Designing a minibinder for a Burkholderiales DUF2190 family protein

A surface that mixes hydrophobic side chains, exposed backbone and charged groups poses a chemical problem: a binder must cover the oily parts while replacing the hydrogen bonds that polar groups lose when water is displaced. The site considered here, formed by strands and loops of a DUF2190 family protein from Burkholderiales, posed that problem to an 82-residue minibinder. All structures and outcomes below were computed, and none was tested by experiment.

Target sequence: MPALNANGVLDATIVNSKTSSAGAGDGGKVVALGADGRIDSTMMPVGIGADTASITTSEALSAGDLINIHNSTGAKVRKADATTAGKEAHGFVLAAFGSGVAATVYFEGTNTAVSGLTPGPQFLATTAGLSAGAAPSAAGNVVQRVGVATSATTLNFEGGPPIVLA

Starting binder: SRERRRIERLIEKLERKAPNYRREVRLLKTARSFDELQREIEEFLSEVVTEDNDQEIINILFDLREAVYKEIRRIERRARRR

Modelled complex:
Amino acid sequence: MPALNANGVLDATIVNSKTSSAGAGDGGKVVALGADGRIDSTMMPVGIGADTASITTSEALSAGDLINIHNSTGAKVRKADATTAGKEAHGFVLAAFGSGVAATVYFEGTNTAVSGLTPGPQFLATTAGLSAGAAPSAAGNVVQRVGVATSATTLNFEGGPPIVLA
Amino acid sequence: SRERRRIERLIEKLERKAPNYRREVRLLKTARSFDELQREIEEFLSEVVTEDNDQEIINILFDLREAVYKEIRRIERRARRR
Repeated sequence: MPALNANGVLDATIVNSKTSSAGAGDGGKVVALGADGRIDSTMMPVGIGADTASITTSEALSAGDLINIHNSTGAKVRKADATTAGKEAHGFVLAAFGSGVAATVYFEGTNTAVSGLTPGPQFLATTAGLSAGAAPSAAGNVVQRVGVATSATTLNFEGGPPIVLA
Repeated sequence: SRERRRIERLIEKLERKAPNYRREVRLLKTARSFDELQREIEEFLSEVVTEDNDQEIINILFDLREAVYKEIRRIERRARRR
């Protein structure tokens, strides 16, 4: 019969619980929330969870930046920018990253690291890393709808194919 | 299909909402393939953005583009299973 610990709960060593999965060797163990109060992504069934990749930055990124993946001696991630053909948005980041470091890139989902948005459709902006409520209209601009702002601080990101203005 | 019906509804909506673009809407209605329709949508988008930047029309065109893209992918998937 398991005994309660000093806090009146079952001891973690008795419950055989894990806050993350190392794979099949952890089969049969009990899921526990991590230090952040969430289920760790390693414990989700394959194919369930955020669509992400780890990609080295080619420039510093700010939290909430829309990003462009490009080839610069291998895959790199930089800010998306409607001023430049080829810099269409492919996803976003939720944290700041320096140049030359691995960044977690989200290809779709809720970007909670933005601010100042007008609720409604959003387009890639001519300010690097940002979105705007109106499409840019200058020659050479990238016109791309990047999702819907559900509040001033939330962008539900879904990147679409870009159009480059003549 | 559901996407073809949505495409039809979106083109009808453009016809009502974009009276200043009657030629461009006619090009959508007379497109002979989904690939041609996709190209005409992109040209129409470029024109609206550069002429009056009407956000309502632009957003309808993006919705239409998405529906056409989905139908193209559905057709390609069916062709691969043969």

In the starting model, binder helix 3 lay against target S137, V143, I163 and L165. Helix 4 met target P121, F123, R145 and P161, among others, and the loop between the helices reached the backbone of target A135. Each mutant was built on the best design so far, called the reference, and compared with it. All mutations were in the binder.

1. L45A/F62M/D63P changed three contact residues. Binder L45 had rested on target I163, F62 had covered target F123, V143 and R145, and D63 had formed a salt bridge with that arginine. What the combination did was sharply reduce predicted binding. No reliable pose emerged. Lost hydrophobic surface, lost charge pairing and a proline within helix 4 were all plausible causes, but they could not be separated. The starting design remained the reference.

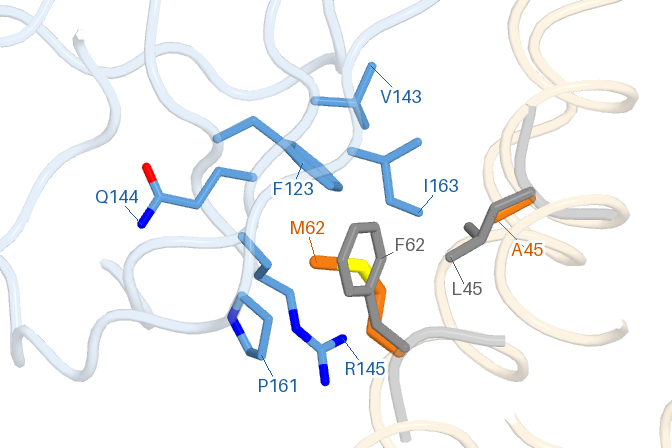
F62M and L45A overlaid on the reference pose near target F123, V143, R145 and I163, with old side chains in gray, new ones in orange and target residues in blue. Throughout, dashed lines are the polar contacts of just the one model drawn; some don't hold up in repeat predictions, and the text doesn't count them.

2. N53Y replaced the loop asparagine that had hydrogen-bonded to the backbone of target A135. Under this mutation, predicted affinity went down steeply, and N53 was kept. The binder could not be placed with confidence. A compact amide suits close approach to a backbone, and tyrosine probably could not offer its hydroxyl at the same distance and angle.

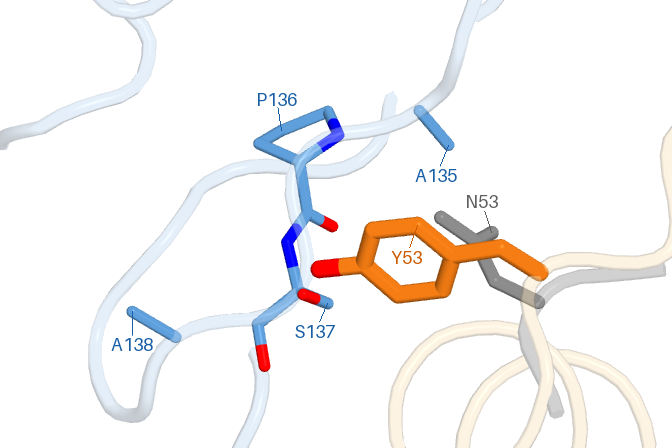
N53Y overlaid on the reference pose beside target A135, P136 and S137.

3. E66D shortened a helix 4 side chain whose negative charge had sat near that of target E158. The prediction classed this mutant as affinity-enhancing. D66 formed a salt bridge with target R145, and the close approach to E158 disappeared. Removing one methylene apparently moved the same charge from a repulsive neighbor to an attractive one. E66D was carried forward.

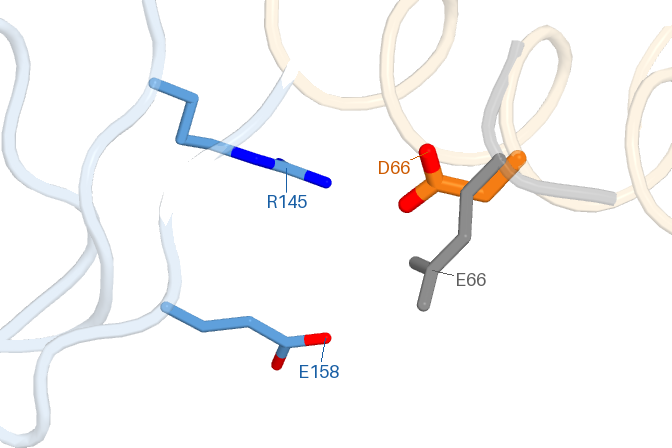
E66D with target R145 and E158.

4. F62Y added a hydroxyl to the helix 4 ring that had lain against target F123, V143 and R145. With it introduced, predicted affinity fell greatly, and the mutation was dropped. The pose was too uncertain to give new contacts. A hydroxyl needs both room and a hydrogen-bond partner, and this largely nonpolar patch may have lacked either.

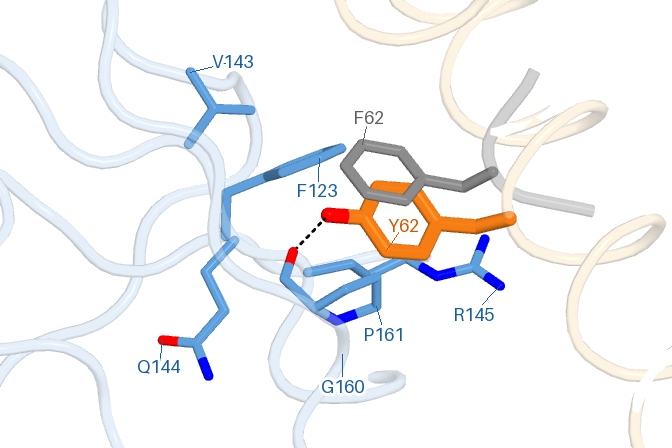
F62Y among target F123, V143, Q144, R145 and P161.

5. F62K put a flexible, charged chain in place of the same ring over target F123, V143 and R145. The calculation flagged a large drop in affinity, so F62 stayed. No dependable arrangement of the complex was found. Lysine presumably gave up the broad packing face of phenylalanine while bringing positive charge toward target R145.

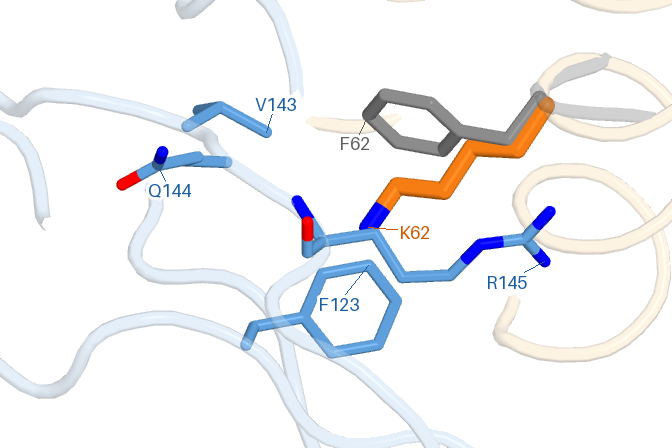
F62K overlaid on the reference pose with target F123, V143, Q144 and R145.

6. S46A/N53F/R65F altered both helices and the loop. S46 had only grazed target I163 and L165, N53 had hydrogen-bonded to the backbone of target A135, and R65 had both leaned on target P161 and hydrogen-bonded to its backbone. What these mutations did together was severely weaken modelled binding, leaving the reference unchanged. The pose was unreliable. Neither phenylalanine side chain could make the former hydrogen bonds, a likely cost, although this mutant isolated no single cause.

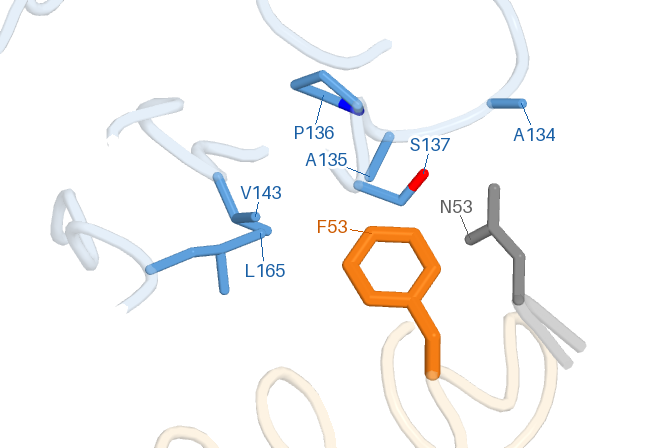
N53F near target A134, A135, P136 and S137.

7. S46A, now alone, removed the hydroxyl from the helix 3 serine that had brushed target I163 and L165. Under S46A, predicted affinity went up. A46 made only faint contact with target L165, so the contacts did not explain the gain. Alanine favors helices and is easier to remove from water than serine, and either property may have helped. S46A joined E66D in the reference, and the preceding loss now seemed more likely to have come from one or both phenylalanines.

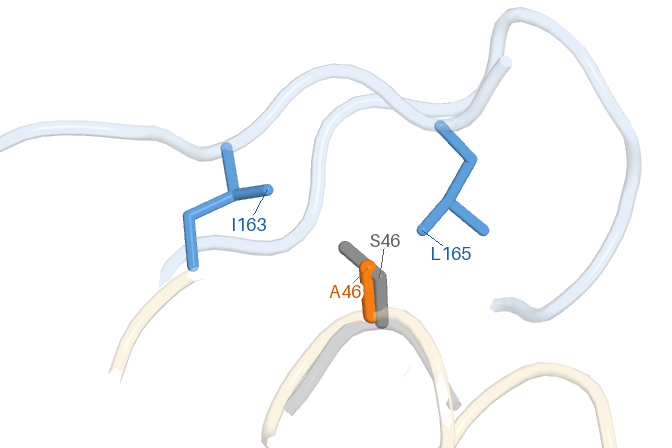
S46A beside target I163 and L165.

8. E42N exchanged a helix 3 glutamate resting on target I163 for a shorter, neutral amide. This mutant was classed as roughly affinity-neutral in the prediction. N42 still touched I163, suggesting that this contact needed neither the charge nor the full length of glutamate. The reference kept E42.

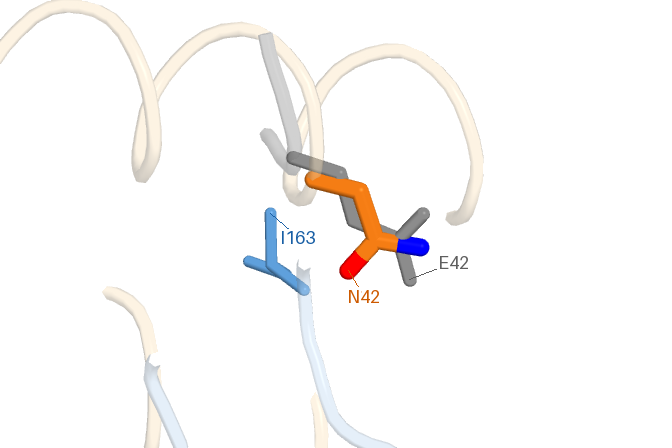
E42N next to target I163.

9. R65Y replaced the helix 4 arginine that had lain against target P161 and hydrogen-bonded to its backbone. With tyrosine introduced, computed affinity fell. Y65 preserved the packing but not the hydrogen bond. Elsewhere, binder F62 gained contact with target Q144 and P161, while binder D66 lost its salt bridge to target R145. The added packing apparently did not repay the lost polar interactions, and R65 was retained.

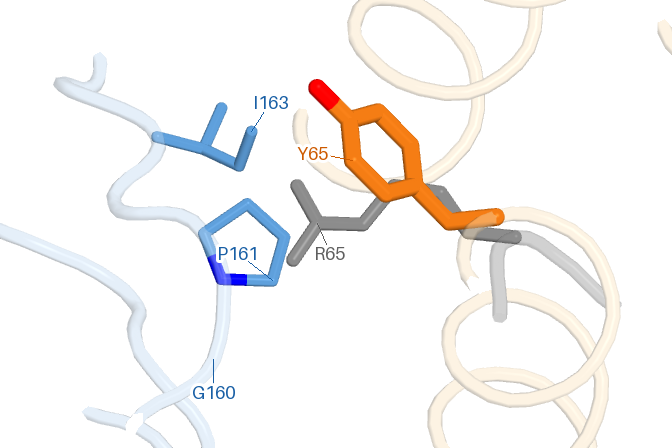
R65Y with target G160, P161 and I163.

10. A46E placed a longer, acidic side chain where alanine had just reached target L165. Predicted affinity registered a steep decline, and A46 stayed. Yet E46 lay against L165 and hydrogen-bonded to the backbone of target A166, so the contacts alone did not account for the loss. Drawing a carboxylate out of water beside a hydrophobic residue may have cost more than those interactions returned.

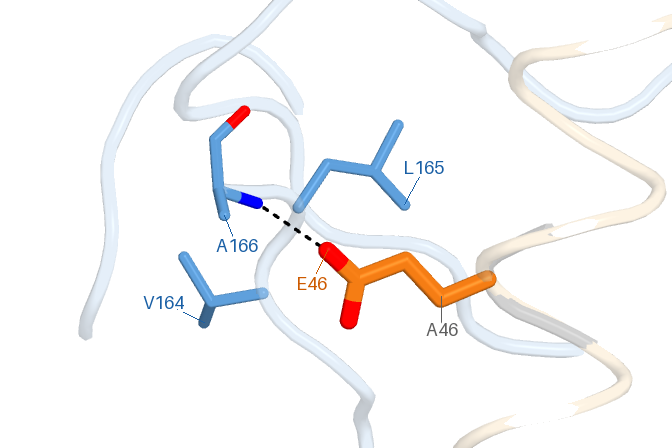
A46E beside target V164, L165 and A166.

11. I58F enlarged the helix 4 residue that had nestled against target F123. What it did was cut predicted binding drastically, so the reference was unchanged. No trustworthy pose was obtained. Both side chains are hydrophobic, which pointed to shape as the likely difficulty: a long, flat ring may not have fitted the space occupied by branched isoleucine.

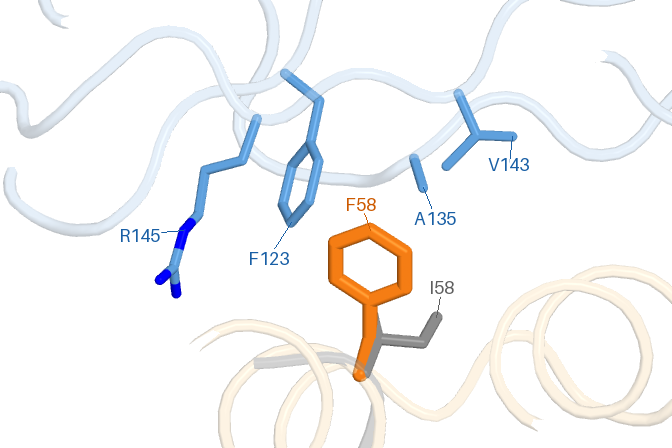
I58F overlaid on the reference pose near target F123, A135, V143 and R145.

12. N59Y changed a helix 4 asparagine that had touched target P121 and made hydrogen bonds with target R145, including one involving backbone. Under N59Y, expected affinity dropped heavily, and the mutation was set aside. The placement of the binder became uncertain. Tyrosine was probably too bulky to reproduce the short-range bonding of the amide.

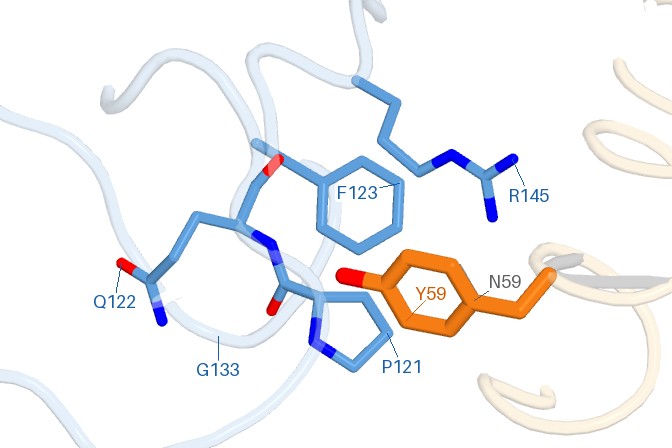
N59Y overlaid on the reference pose with target P121, F123 and R145.

13. Q38E added a negative charge at a helix 3 position that had made no persistent contact with the target. The prediction placed this mutant in the affinity-enhancing class. E38 made no lasting contact either, so the interface offered no direct explanation. An effect on the binder's own helices or on longer-range electrostatics was possible. The reference now carried Q38E/S46A/E66D.

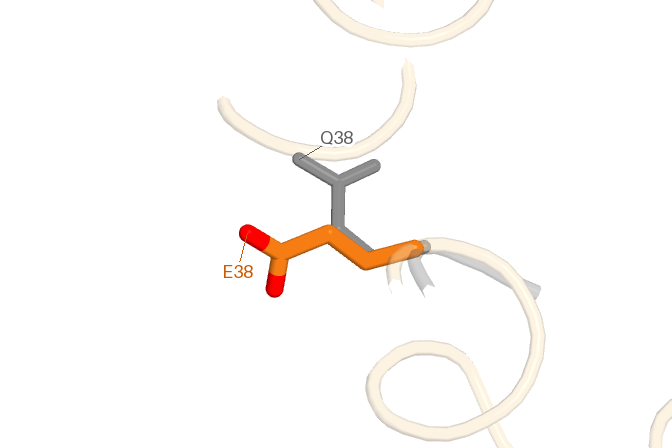
Q38E, with no target residue near enough to be drawn.

14. N53F/R65F/Y69H changed residues facing the target's loops. N53 had hydrogen-bonded to the backbone of target A135 and R65 to that of target P161, while R65 and Y69 had both rested on that proline. With these mutations introduced, modelled affinity fell far below that of the reference, and none was kept. No pose was secure enough to interpret. The result resembled that of mutant 6, which shared N53F/R65F, and was consistent with a need for the backbone hydrogen bonds, but the part played by Y69H remained unknown.

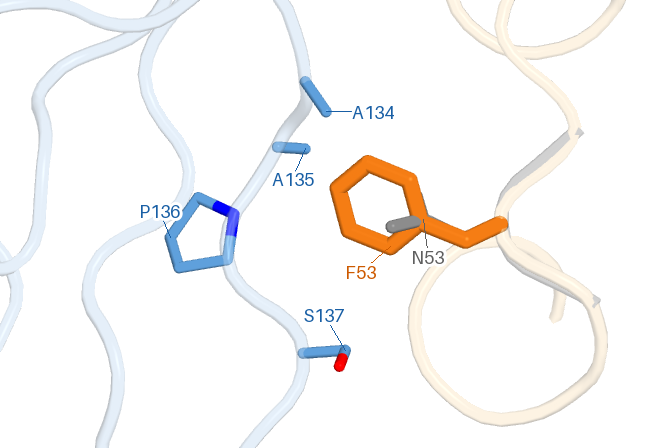
N53F overlaid on the reference pose beside target A134, A135, P136 and S137.

15. R65Y was made again, now alongside E38, replacing an arginine that had still held target P161 through packing and a backbone hydrogen bond. The calculation flagged a large fall in affinity, and R65 again stayed. Y65 touched target P161 and I163 without the hydrogen bond, and binder F62 gained contact with target Q144. However, binder Y69 lost its contact with P161, and binder D66 traded its salt bridge with target R145 for proximity to target E158. That bridge vanished in both R65Y mutants, suggesting that R65 helped to position its neighbor.

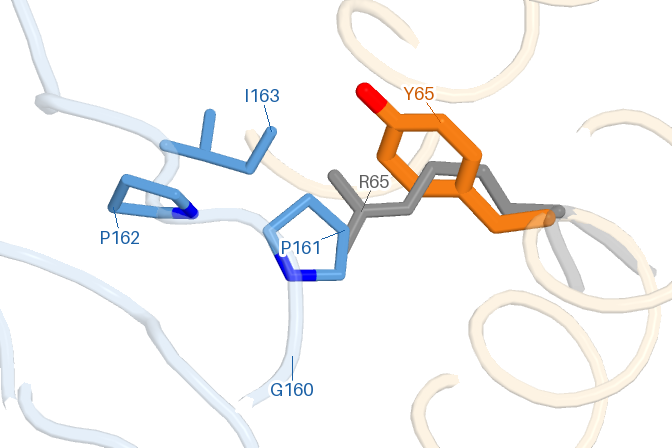
R65Y with target G160, P161, P162 and I163.

16. F34L/E42N/T50V changed three positions in helix 3. F34 had made no sustained target contact, E42 had touched target I163, and T50 had touched target L165. What the set did was boost predicted binding, and all three mutations were carried forward. N42 and V50 kept the same partners, while L34 likewise had no regular contact. Valine resembles threonine with a methyl in place of the hydroxyl, which may have suited the target leucine. E42N had been about neutral in an earlier reference, but neither other mutation was tried alone, so the gain belonged to the set.

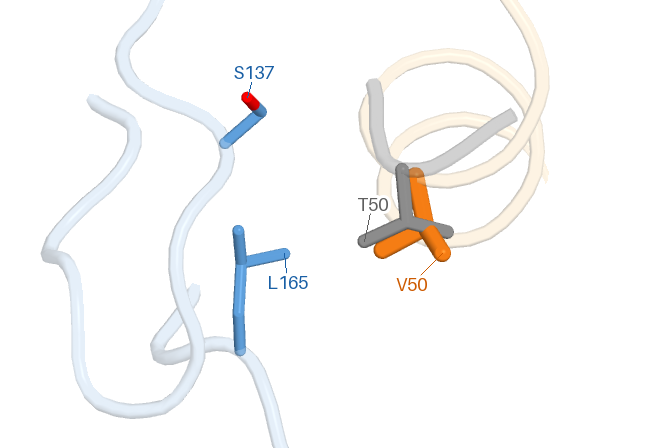
T50V near target S137 and L165.

17. V50W/Q55W/F62I introduced two large aromatic side chains and removed a phenyl ring. V50 had met target L165, Q55 had met target A134, and F62 had spanned target F123, V143, Q144 and R145. Under this combination, predicted affinity plunged, and the reference stood. The complex could not be modelled reliably. Crowding by the tryptophans and poorer coverage by isoleucine were both reasonable explanations, with no way to distinguish them here.

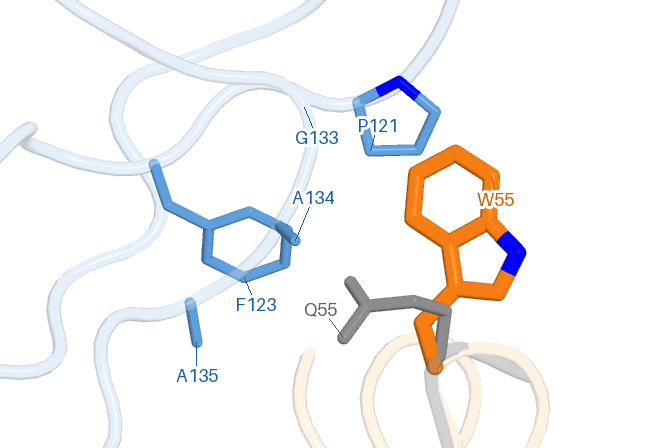
Q55W overlaid on the reference pose near target P121, F123, G133, A134 and A135.

The best design overall was mutant 16, which differed from the start by F34L/Q38E/E42N/S46A/T50V/E66D. It ranked far above the starting binder in predicted binding, and its interface was modelled with confidence.

Final binder: SRERRRIERLIEKLERKAPNYRREVRLLKTARSLDELEREINEFLAEVVVEDNDQEIINILFDLRDAVYKEIRRIERRARRR

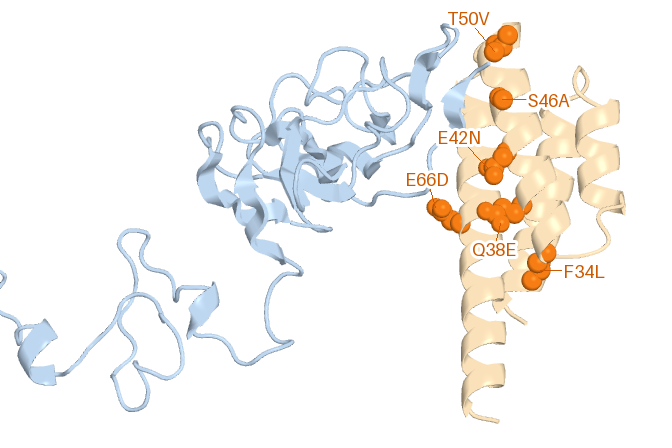
The final complex, with the target in pale blue, the binder in pale orange and side chains differing from the start as orange spheres.

Taken together, the predictions favored a closely fitted hydrophobic center, with binder F62 over target F123, V143, Q144 and R145, and binder I58 against F123. Along helix 3, the best design placed L45, V49 and V50 on the patch formed by target V143, I163 and L165. Small, nonpolar alanine was preferred at binder position 46, whereas position 42 accepted glutamate or asparagine. Away from the contacts, glutamate was favored at binder position 38 for reasons the interface did not reveal.

Around that center, the predictions favored polar side chains of suitable reach: binder N53 for the backbone of target A135, binder R65 for the backbone of target P161, and binder N59, D63 and D66 for target R145. Binder Y69 added packing against P161, although it, like L45, V49, V50 and D63, was never changed alone. The changes to avoid, by these predictions, were aromatic replacements at binder positions 53, 58, 59 and 65, tyrosine or lysine at 62, and glutamate at 46 or 66.